Engineer: This site on a bacterial YchJ-like middle NTF2-like domain-containing protein mixes aromatic rings and prolines with acidic and basic side chains. How does a binder cover the greasy parts without leaving charges stranded?

The target sequence is: MSQCPCGSSRQLEQCCLPFIKGEQQPQTAEQLMRSRYSAYTLVEVDYLIDTVCADKKHEHTAEAIKQWAEASEWLALEIIECQGGGADDSEGTVEFMATYKEDGTPRHHHELAQFRKDDGQWKFFDGLPAKPRQIKRDEPKVGRNDPCSCGSGKKFKKCCGR

The starting 90-residue minibinder is: QELSDYEKAKKIMKKLYDKFKKIDDEIGEYIVSYISSHAYMRGDGGPVEYLKKVTDEEIIELFDLYDDEEDEENEKKKEEFIKLYREELQ

Predicted structure:
Amino acid sequence: MSQCPCGSSRQLEQCCLPFIKGEQQPQTAEQLMRSRYSAYTLVEVDYLIDTVCADKKHEHTAEAIKQWAEASEWLALEIIECQGGGADDSEGTVEFMATYKEDGTPRHHHELAQFRKDDGQWKFFDGLPAKPRQIKRDEPKVGRNDPCSCGSGKKFKKCCGR
Amino acid sequence: QELSDYEKAKKIMKKLYDKFKKIDDEIGEYIVSYISSHAYMRGDGGPVEYLKKVTDEEIIELFDLYDDEEDEENEKKKEEFIKLYREELQ
Repeated sequence: MSQCPCGSSRQLEQCCLPFIKGEQQPQTAEQLMRSRYSAYTLVEVDYLIDTVCADKKHEHTAEAIKQWAEASEWLALEIIECQGGGADDSEGTVEFMATYKEDGTPRHHHELAQFRKDDGQWKFFDGLPAKPRQIKRDEPKVGRNDPCSCGSGKKFKKCCGR
Repeated sequence: QELSDYEKAKKIMKKLYDKFKKIDDEIGEYIVSYISSHAYMRGDGGPVEYLKKVTDEEIIELFDLYDDEEDEENEKKKEEFIKLYREELQ
């Protein structure tokens, strides 16, 4: 009945919690990403550290993660796009947006997250900036700096995305 | 005052947001949002040390992801963002 924080519409106990508890392993980069978001909402710091690629763990501090997770009111996760990261892949990316409140102010964490298998298990590798996007109902996704589809020769941001 | 490293970084980023907003609201919000949330989740030595390691080129790259127009106005904004960032992180 209660939904998983990751937005999958499944119960937490049937979605991300088995991964967080170590009872099951994520089979895709997307499953790992969703479980890491849920771990933030539950302040499961050990899971967040343990799911970072071994050679990148030194870039993460448990105390900072804990303080941010505890200080934030987590509102939503949106998975925007996945490339690779399937069960038979060894690498993949997940573009996502996490929305949270910081001292009552809505904030966004928009990231192109890179994932890799480390000893057969999906791990978070690193995050890159995600391109800002303009998404309208019934229209394809388009970047602000992309050529406008109307044929004007202008960038979207200077034409239809004004 | 015994502020955590996270709380120190949050104060820095709030001041930067207010200053960047005066230069360009949308680009400023994009840059600050990226830097702040990435500082909070990682950083060898904690979030404040992460903020100190952000380079001018990284700020320019974020700017260009939002608006890659190469004109005098954008060059001035890039210079102002970098200046304000360095002043706050001294």

Analyst: Each mutant can be compared with the best design so far. The structures and the effects of every substitution are computed predictions, not measurements.

Engineer: Can L65Q, in the binder's fourth helix, be regarded as beneficial for engaging the target?

Analyst: No, it is predicted to be detrimental. Leucine rests against target P129 and K131, and its backbone hydrogen-bonds to N145. Glutamine keeps only P129, suggesting that a polar amide suits this surface less well. L65 stays.

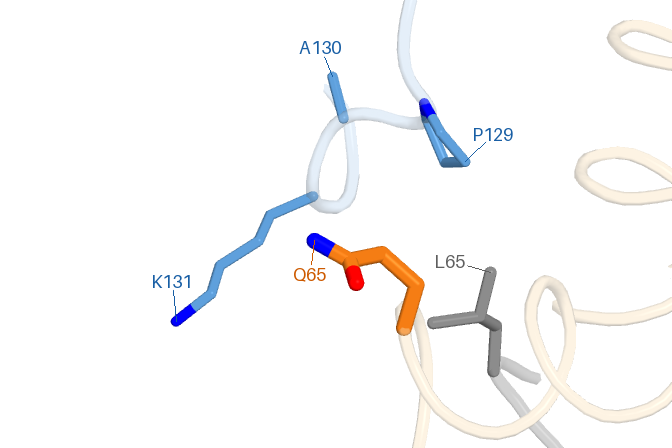
L65Q beside target P129, A130 and K131, with the old side chain gray, the new one orange and target residues blue. Only one of the repeated predictions is pictured each time, with dashes for its possible hydrogen bonds; the text follows the consensus of the predictions, so the two can differ.

Engineer: How should the mutant with Y40L in helix 2 and D64P in helix 4 rank?

Analyst: Far below the starting design in predicted binding. Binder Y40 lies against target W68, while D64 only grazes target N145. The mutant cannot be placed reliably, so its contacts are unknown. Losing an aromatic ring or putting proline in a helix could each be responsible.

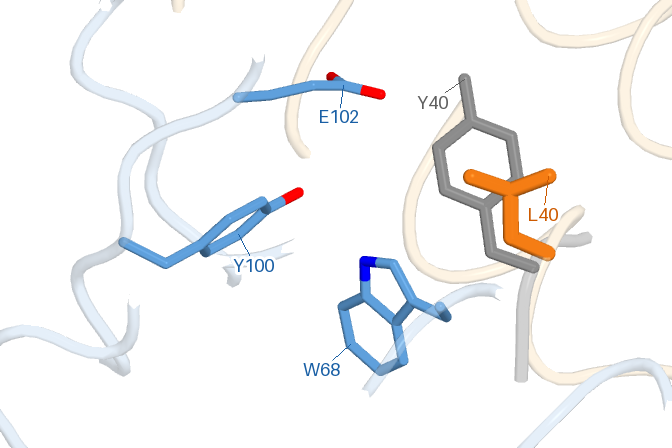
Y40L with target W68, Y100 and E102.

Engineer: Is the mutant combining L65R and Y66F worse at binding?

Analyst: Yes, it is predicted to be worse. Of leucine's target partners, arginine retains only P129. Phenylalanine still meets target R144, but loses the backbone hydrogen bond to it and the contact with P132. A positive charge may be unwelcome near target K131 and R144, though the two effects cannot be separated.

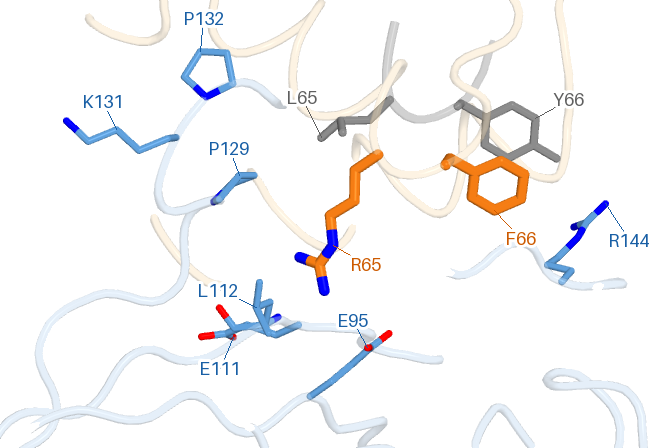
L65R and Y66F with target P129, K131, P132 and R144.

Engineer: Is complex formation favoured or disfavoured by Y6F in helix 1 with R42S in helix 2?

Analyst: Disfavoured, according to the prediction. Binder F6 covers target Q67, W68 and A71 just as tyrosine does. Serine, however, gives up arginine's salt bridge to target D126 and merely brushes E59 and A64. That makes the shortened side chain the likelier cause, without isolating it.

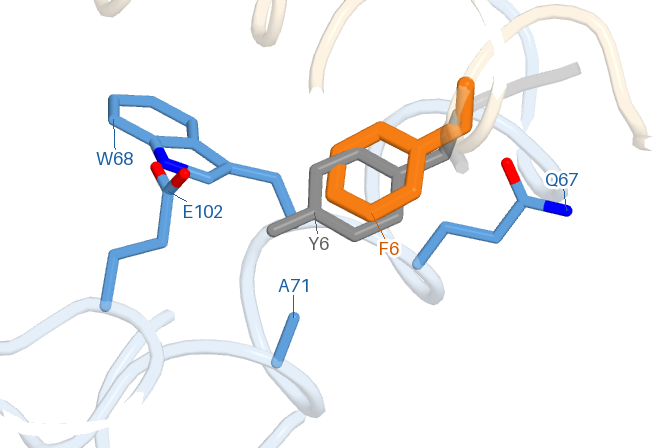
Y6F with target Q67, W68, A71 and E102.

Engineer: Are the loop substitution G46D and the helical L65V beneficial together?

Analyst: No, they are expected to be detrimental. Binder position 46 has no stable target contact either way. Valine touches target P129, A130 and K131, but the backbone bond to N145 disappears, as does the one between binder G43 and target E59. Valine's branching may suit the helix poorly, or the loop may need glycine's flexibility.

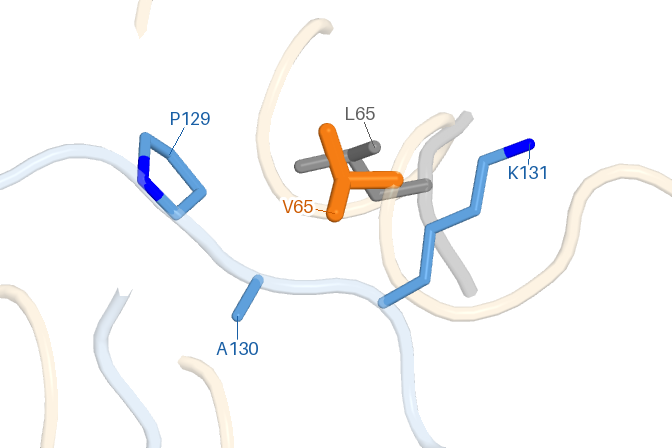
L65V with target P129, A130 and K131.

Engineer: Where does L62I, in helix 4, rank against the best design so far?

Analyst: About level in predicted binding, so it is not kept. Isoleucine loses leucine's contact with target P129. Meanwhile binder Y30 trades target A130 and P132 for a hydrogen bond to H110, and binder S33 and Y34 gain contacts with target H108 and H110, respectively. These gains may offset the losses.

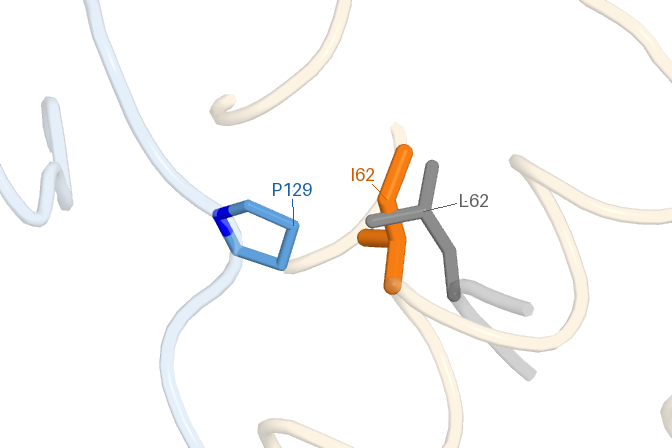
L62I with target P129.

Engineer: Does L65Y make a worse binder?

Analyst: Yes, modelled binding is worse. Tyrosine reaches target K131 and P132 but gives up P129 and the bond to N145. Binder Y66 also loses target P132, and binder Y30 its hydrogen bond to target A130. The larger ring may disturb its neighbours, so leucine remains.

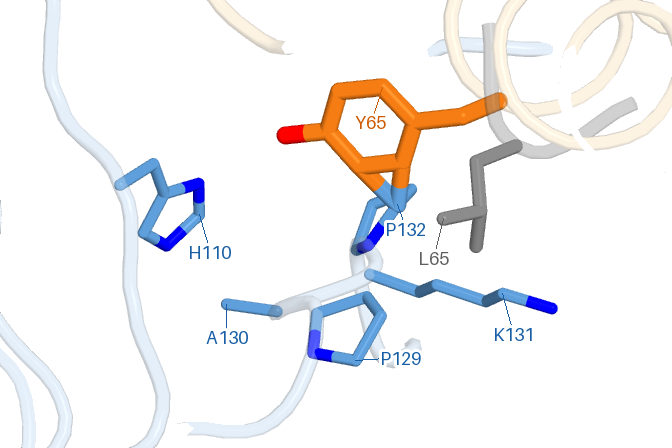
L65Y with target H110, P129, A130, K131 and P132.

Engineer: Do Y40M and G46S together favour or disfavour the complex?

Analyst: They are predicted to disfavour it. Methionine still lies against target W68, and serine, like glycine, finds no lasting partner. The backbone bond from binder G43 to target E59 is lost, as in the mutant containing G46D. Either an altered loop or the missing ring could account for the result.

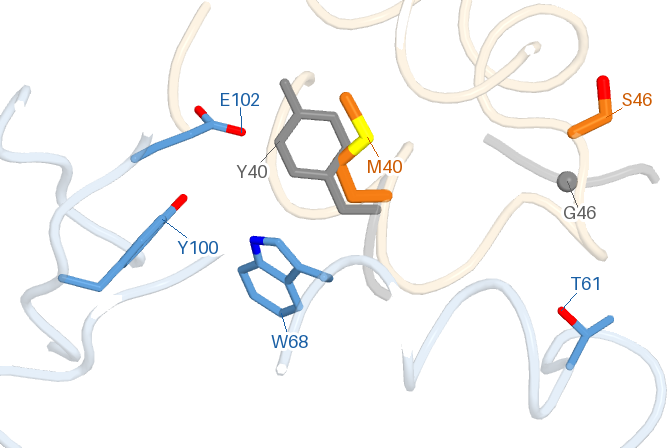
Y40M and G46S with target T61, W68, Y100 and E102.

Engineer: Can Y34S with R42A, both in helix 2, be considered beneficial?

Analyst: No, the computed effect is strongly detrimental. Binder Y34 covers target L128 and P129, whereas serine hardly reaches P129. Alanine loses the salt bridge to target D126 and only skims E59 and H60. Removing two large side chains probably leaves too little surface engaged, and the starting design stands.

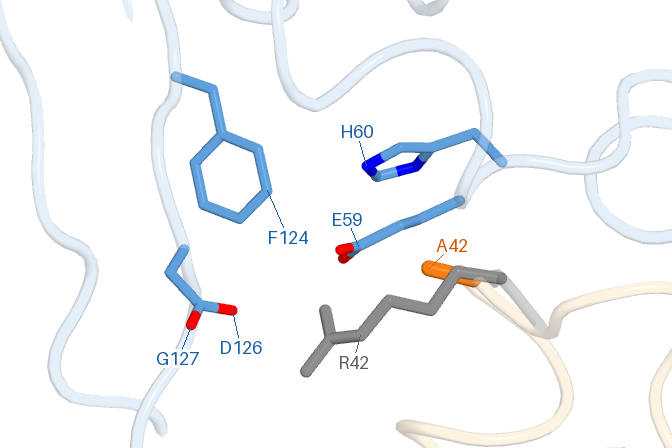
R42A with target E59, H60, F124, D126 and G127.

Engineer: How does the mutant with the loop substitutions S4T and D67E rank?

Analyst: Above the starting design in predicted binding, and both are carried forward. Threonine keeps serine's hydrogen bond to target Q67 and adds packing against it. Glutamate, one carbon longer than aspartate, keeps the salt bridge to target K157 and adds one to R144. Binder E69 also pairs with K157. Either substitution could supply the gain.

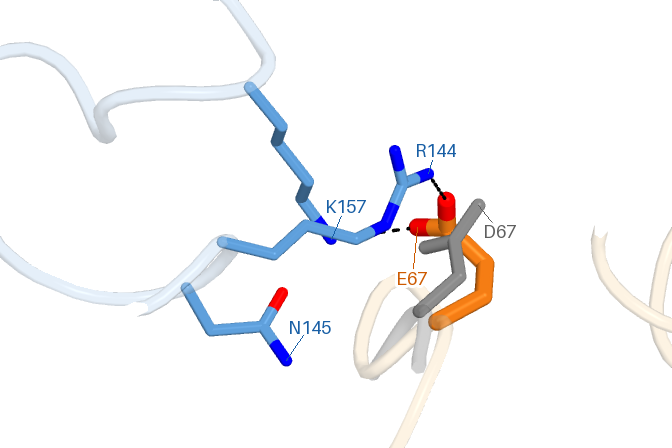
D67E with target R144, N145 and K157.

Engineer: Is binding worse with S33D in helix 2 and D44G in the following loop?

Analyst: No, it is predicted to be better, and both are kept. Binder S33 scarcely meets target H108, whereas aspartate hydrogen-bonds to that residue's backbone and forms a salt bridge with R107. Binder D44 leans on target E59, whereas glycine uses its backbone to bond with E59 and T61. Glycine may let the loop fit closer while removing a charge beside acidic E59, but its share of the credit is unknown.

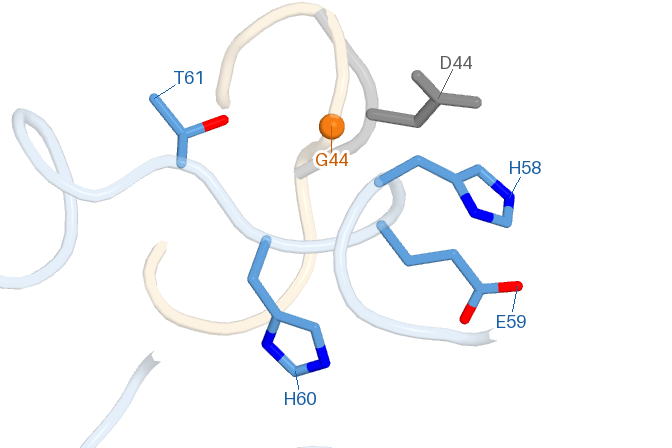
D44G with target H58, E59, H60 and T61.

Engineer: Is complex formation favoured or disfavoured by V32A in helix 2?

Analyst: Favoured in the prediction, so it joins the best design so far. Valine only grazes target R107, and alanine has no persistent contact. Elsewhere, binder L65 regains target K131 and the bond to N145, while binder D33 loses its salt bridge to R107. The binder may settle differently, but the local contacts do not explain the gain.

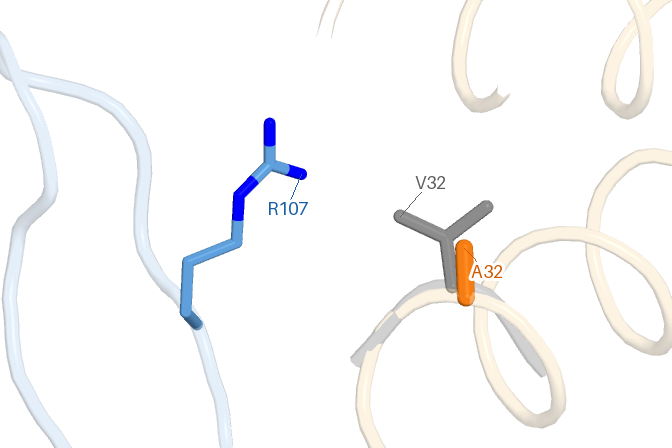
V32A with target R107.

Engineer: Is R42Y beneficial for engaging the target?

Analyst: No, it is predicted to be inconsequential, and R42 stays. Tyrosine loses the salt bridge to target D126 but keeps H60, lies against E111 and F124, and hydrogen-bonds to E111 and the G127 backbone. Alongside the serine and alanine mutants, this suggests that a large, well-engaged side chain matters more here than charge.

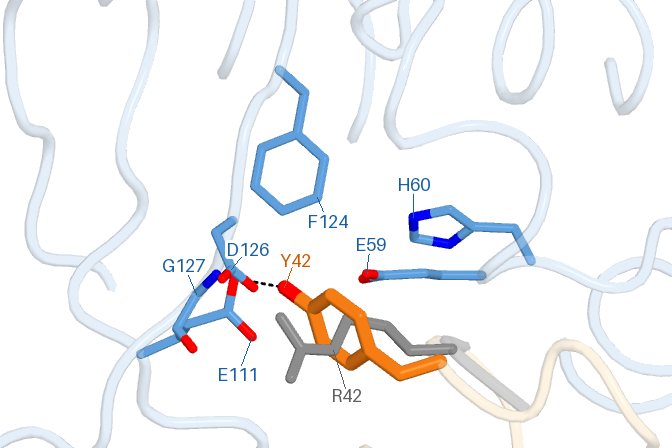
R42Y with target H60, E111, F124, D126 and G127.

Engineer: Where should G46P with L65P rank?

Analyst: Far below the best design so far in predicted binding. The binder shifts, neither proline holds a target contact, and leucine's links to target P129, K131 and N145 vanish. Binder G43 and G44 also lose their bonds to target T61. Proline restricts the backbone and lacks an amide hydrogen, so it could distort the loop, helix 4 or both.

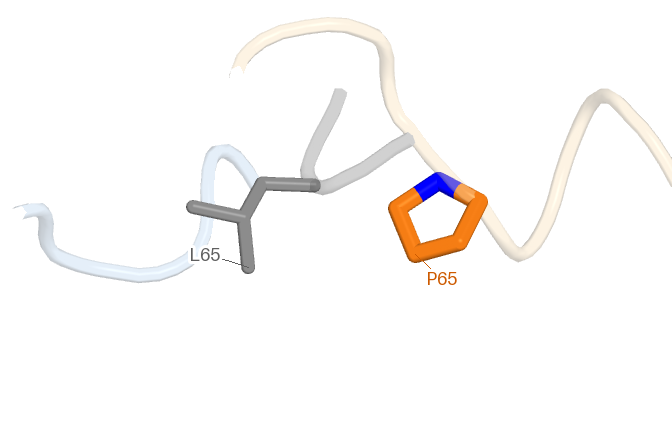
L65P, with the old binder laid onto the new pose and no target residue close enough to draw.

Engineer: Is the mutant with Y34D and the loop substitution D68L worse at binding?

Analyst: No, it is computed to be about equivalent, and neither is kept. Aspartate only brushes target H110 and P129, where tyrosine packs against P129. Leucine exchanges target N145 and the salt bridges to K155 and K157 for contact with R137. New salt bridges, from binder D24 to target R137 and binder E67 to target K131, may compensate.

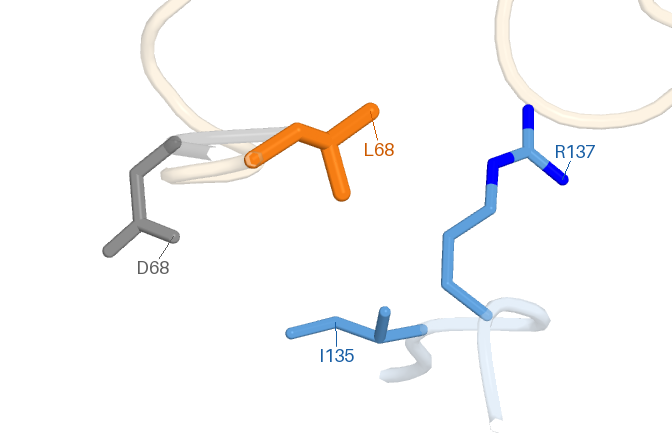
D68L with target I135 and R137, the old binder laid onto the new pose.

Engineer: Does E69Y, in that same loop, favour or disfavour the complex?

Analyst: Neither; predicted formation is essentially unaffected, and E69 stays. Glutamate forms salt bridges with target K155 and K158, while tyrosine finds no steady partner. The contacts do not explain why this costs so little, though exposed salt bridges often contribute only modestly.

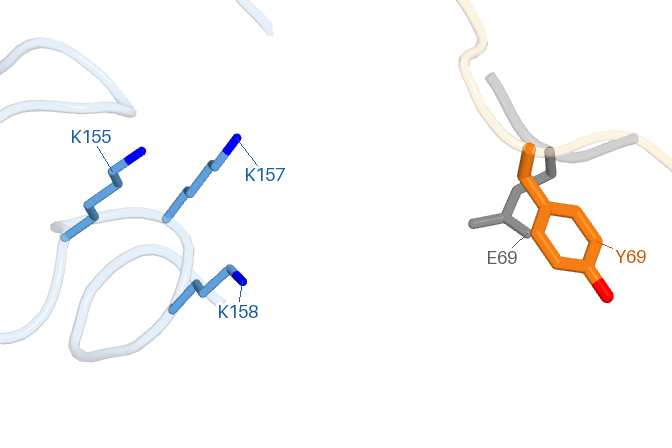
E69Y with target K155, K157 and K158.

Engineer: Which design is best overall?

Analyst: The one carrying S4T, V32A, S33D, D44G and D67E. Its predicted binding is far better than the starting design's, and its interface is modelled with confidence.

Its sequence is: QELTDYEKAKKIMKKLYDKFKKIDDEIGEYIADYISSHAYMRGGGGPVEYLKKVTDEEIIELFDLYEDEEDEENEKKKEEFIKLYREELQ

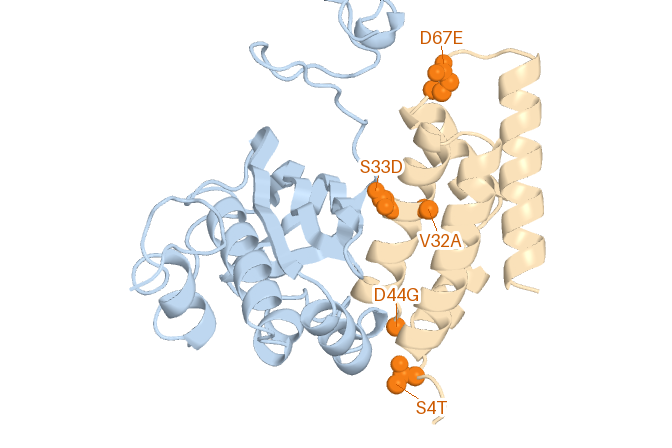
The whole final complex, with the target pale blue, the binder pale orange and side chains that differ from the start as orange spheres.

Engineer: What does this target want from a binder?

Analyst: The predictions favour aromatic rings at binder positions 6 and 40 against target W68, with Y30, L65 and Y66 along the target stretch from P129 to P132. Leucine fares best among the residues tried at 65. Binder position 42 appears to need a large side chain, either arginine or tyrosine.

They also favour a small alanine at binder position 32 and a glycine-rich loop whose backbone meets target E59 and T61. Binder G44 is supported only together with D33, and T4, beside target Q67, only together with E67, which pairs with target R144 and K157. Binder positions 62 and 69 are more forgiving.

The predictions argue against replacing L65, shrinking position 42 or putting proline in helix 4. Every mutant replacing binder Y40 or G46 also fares worse, although always alongside another substitution.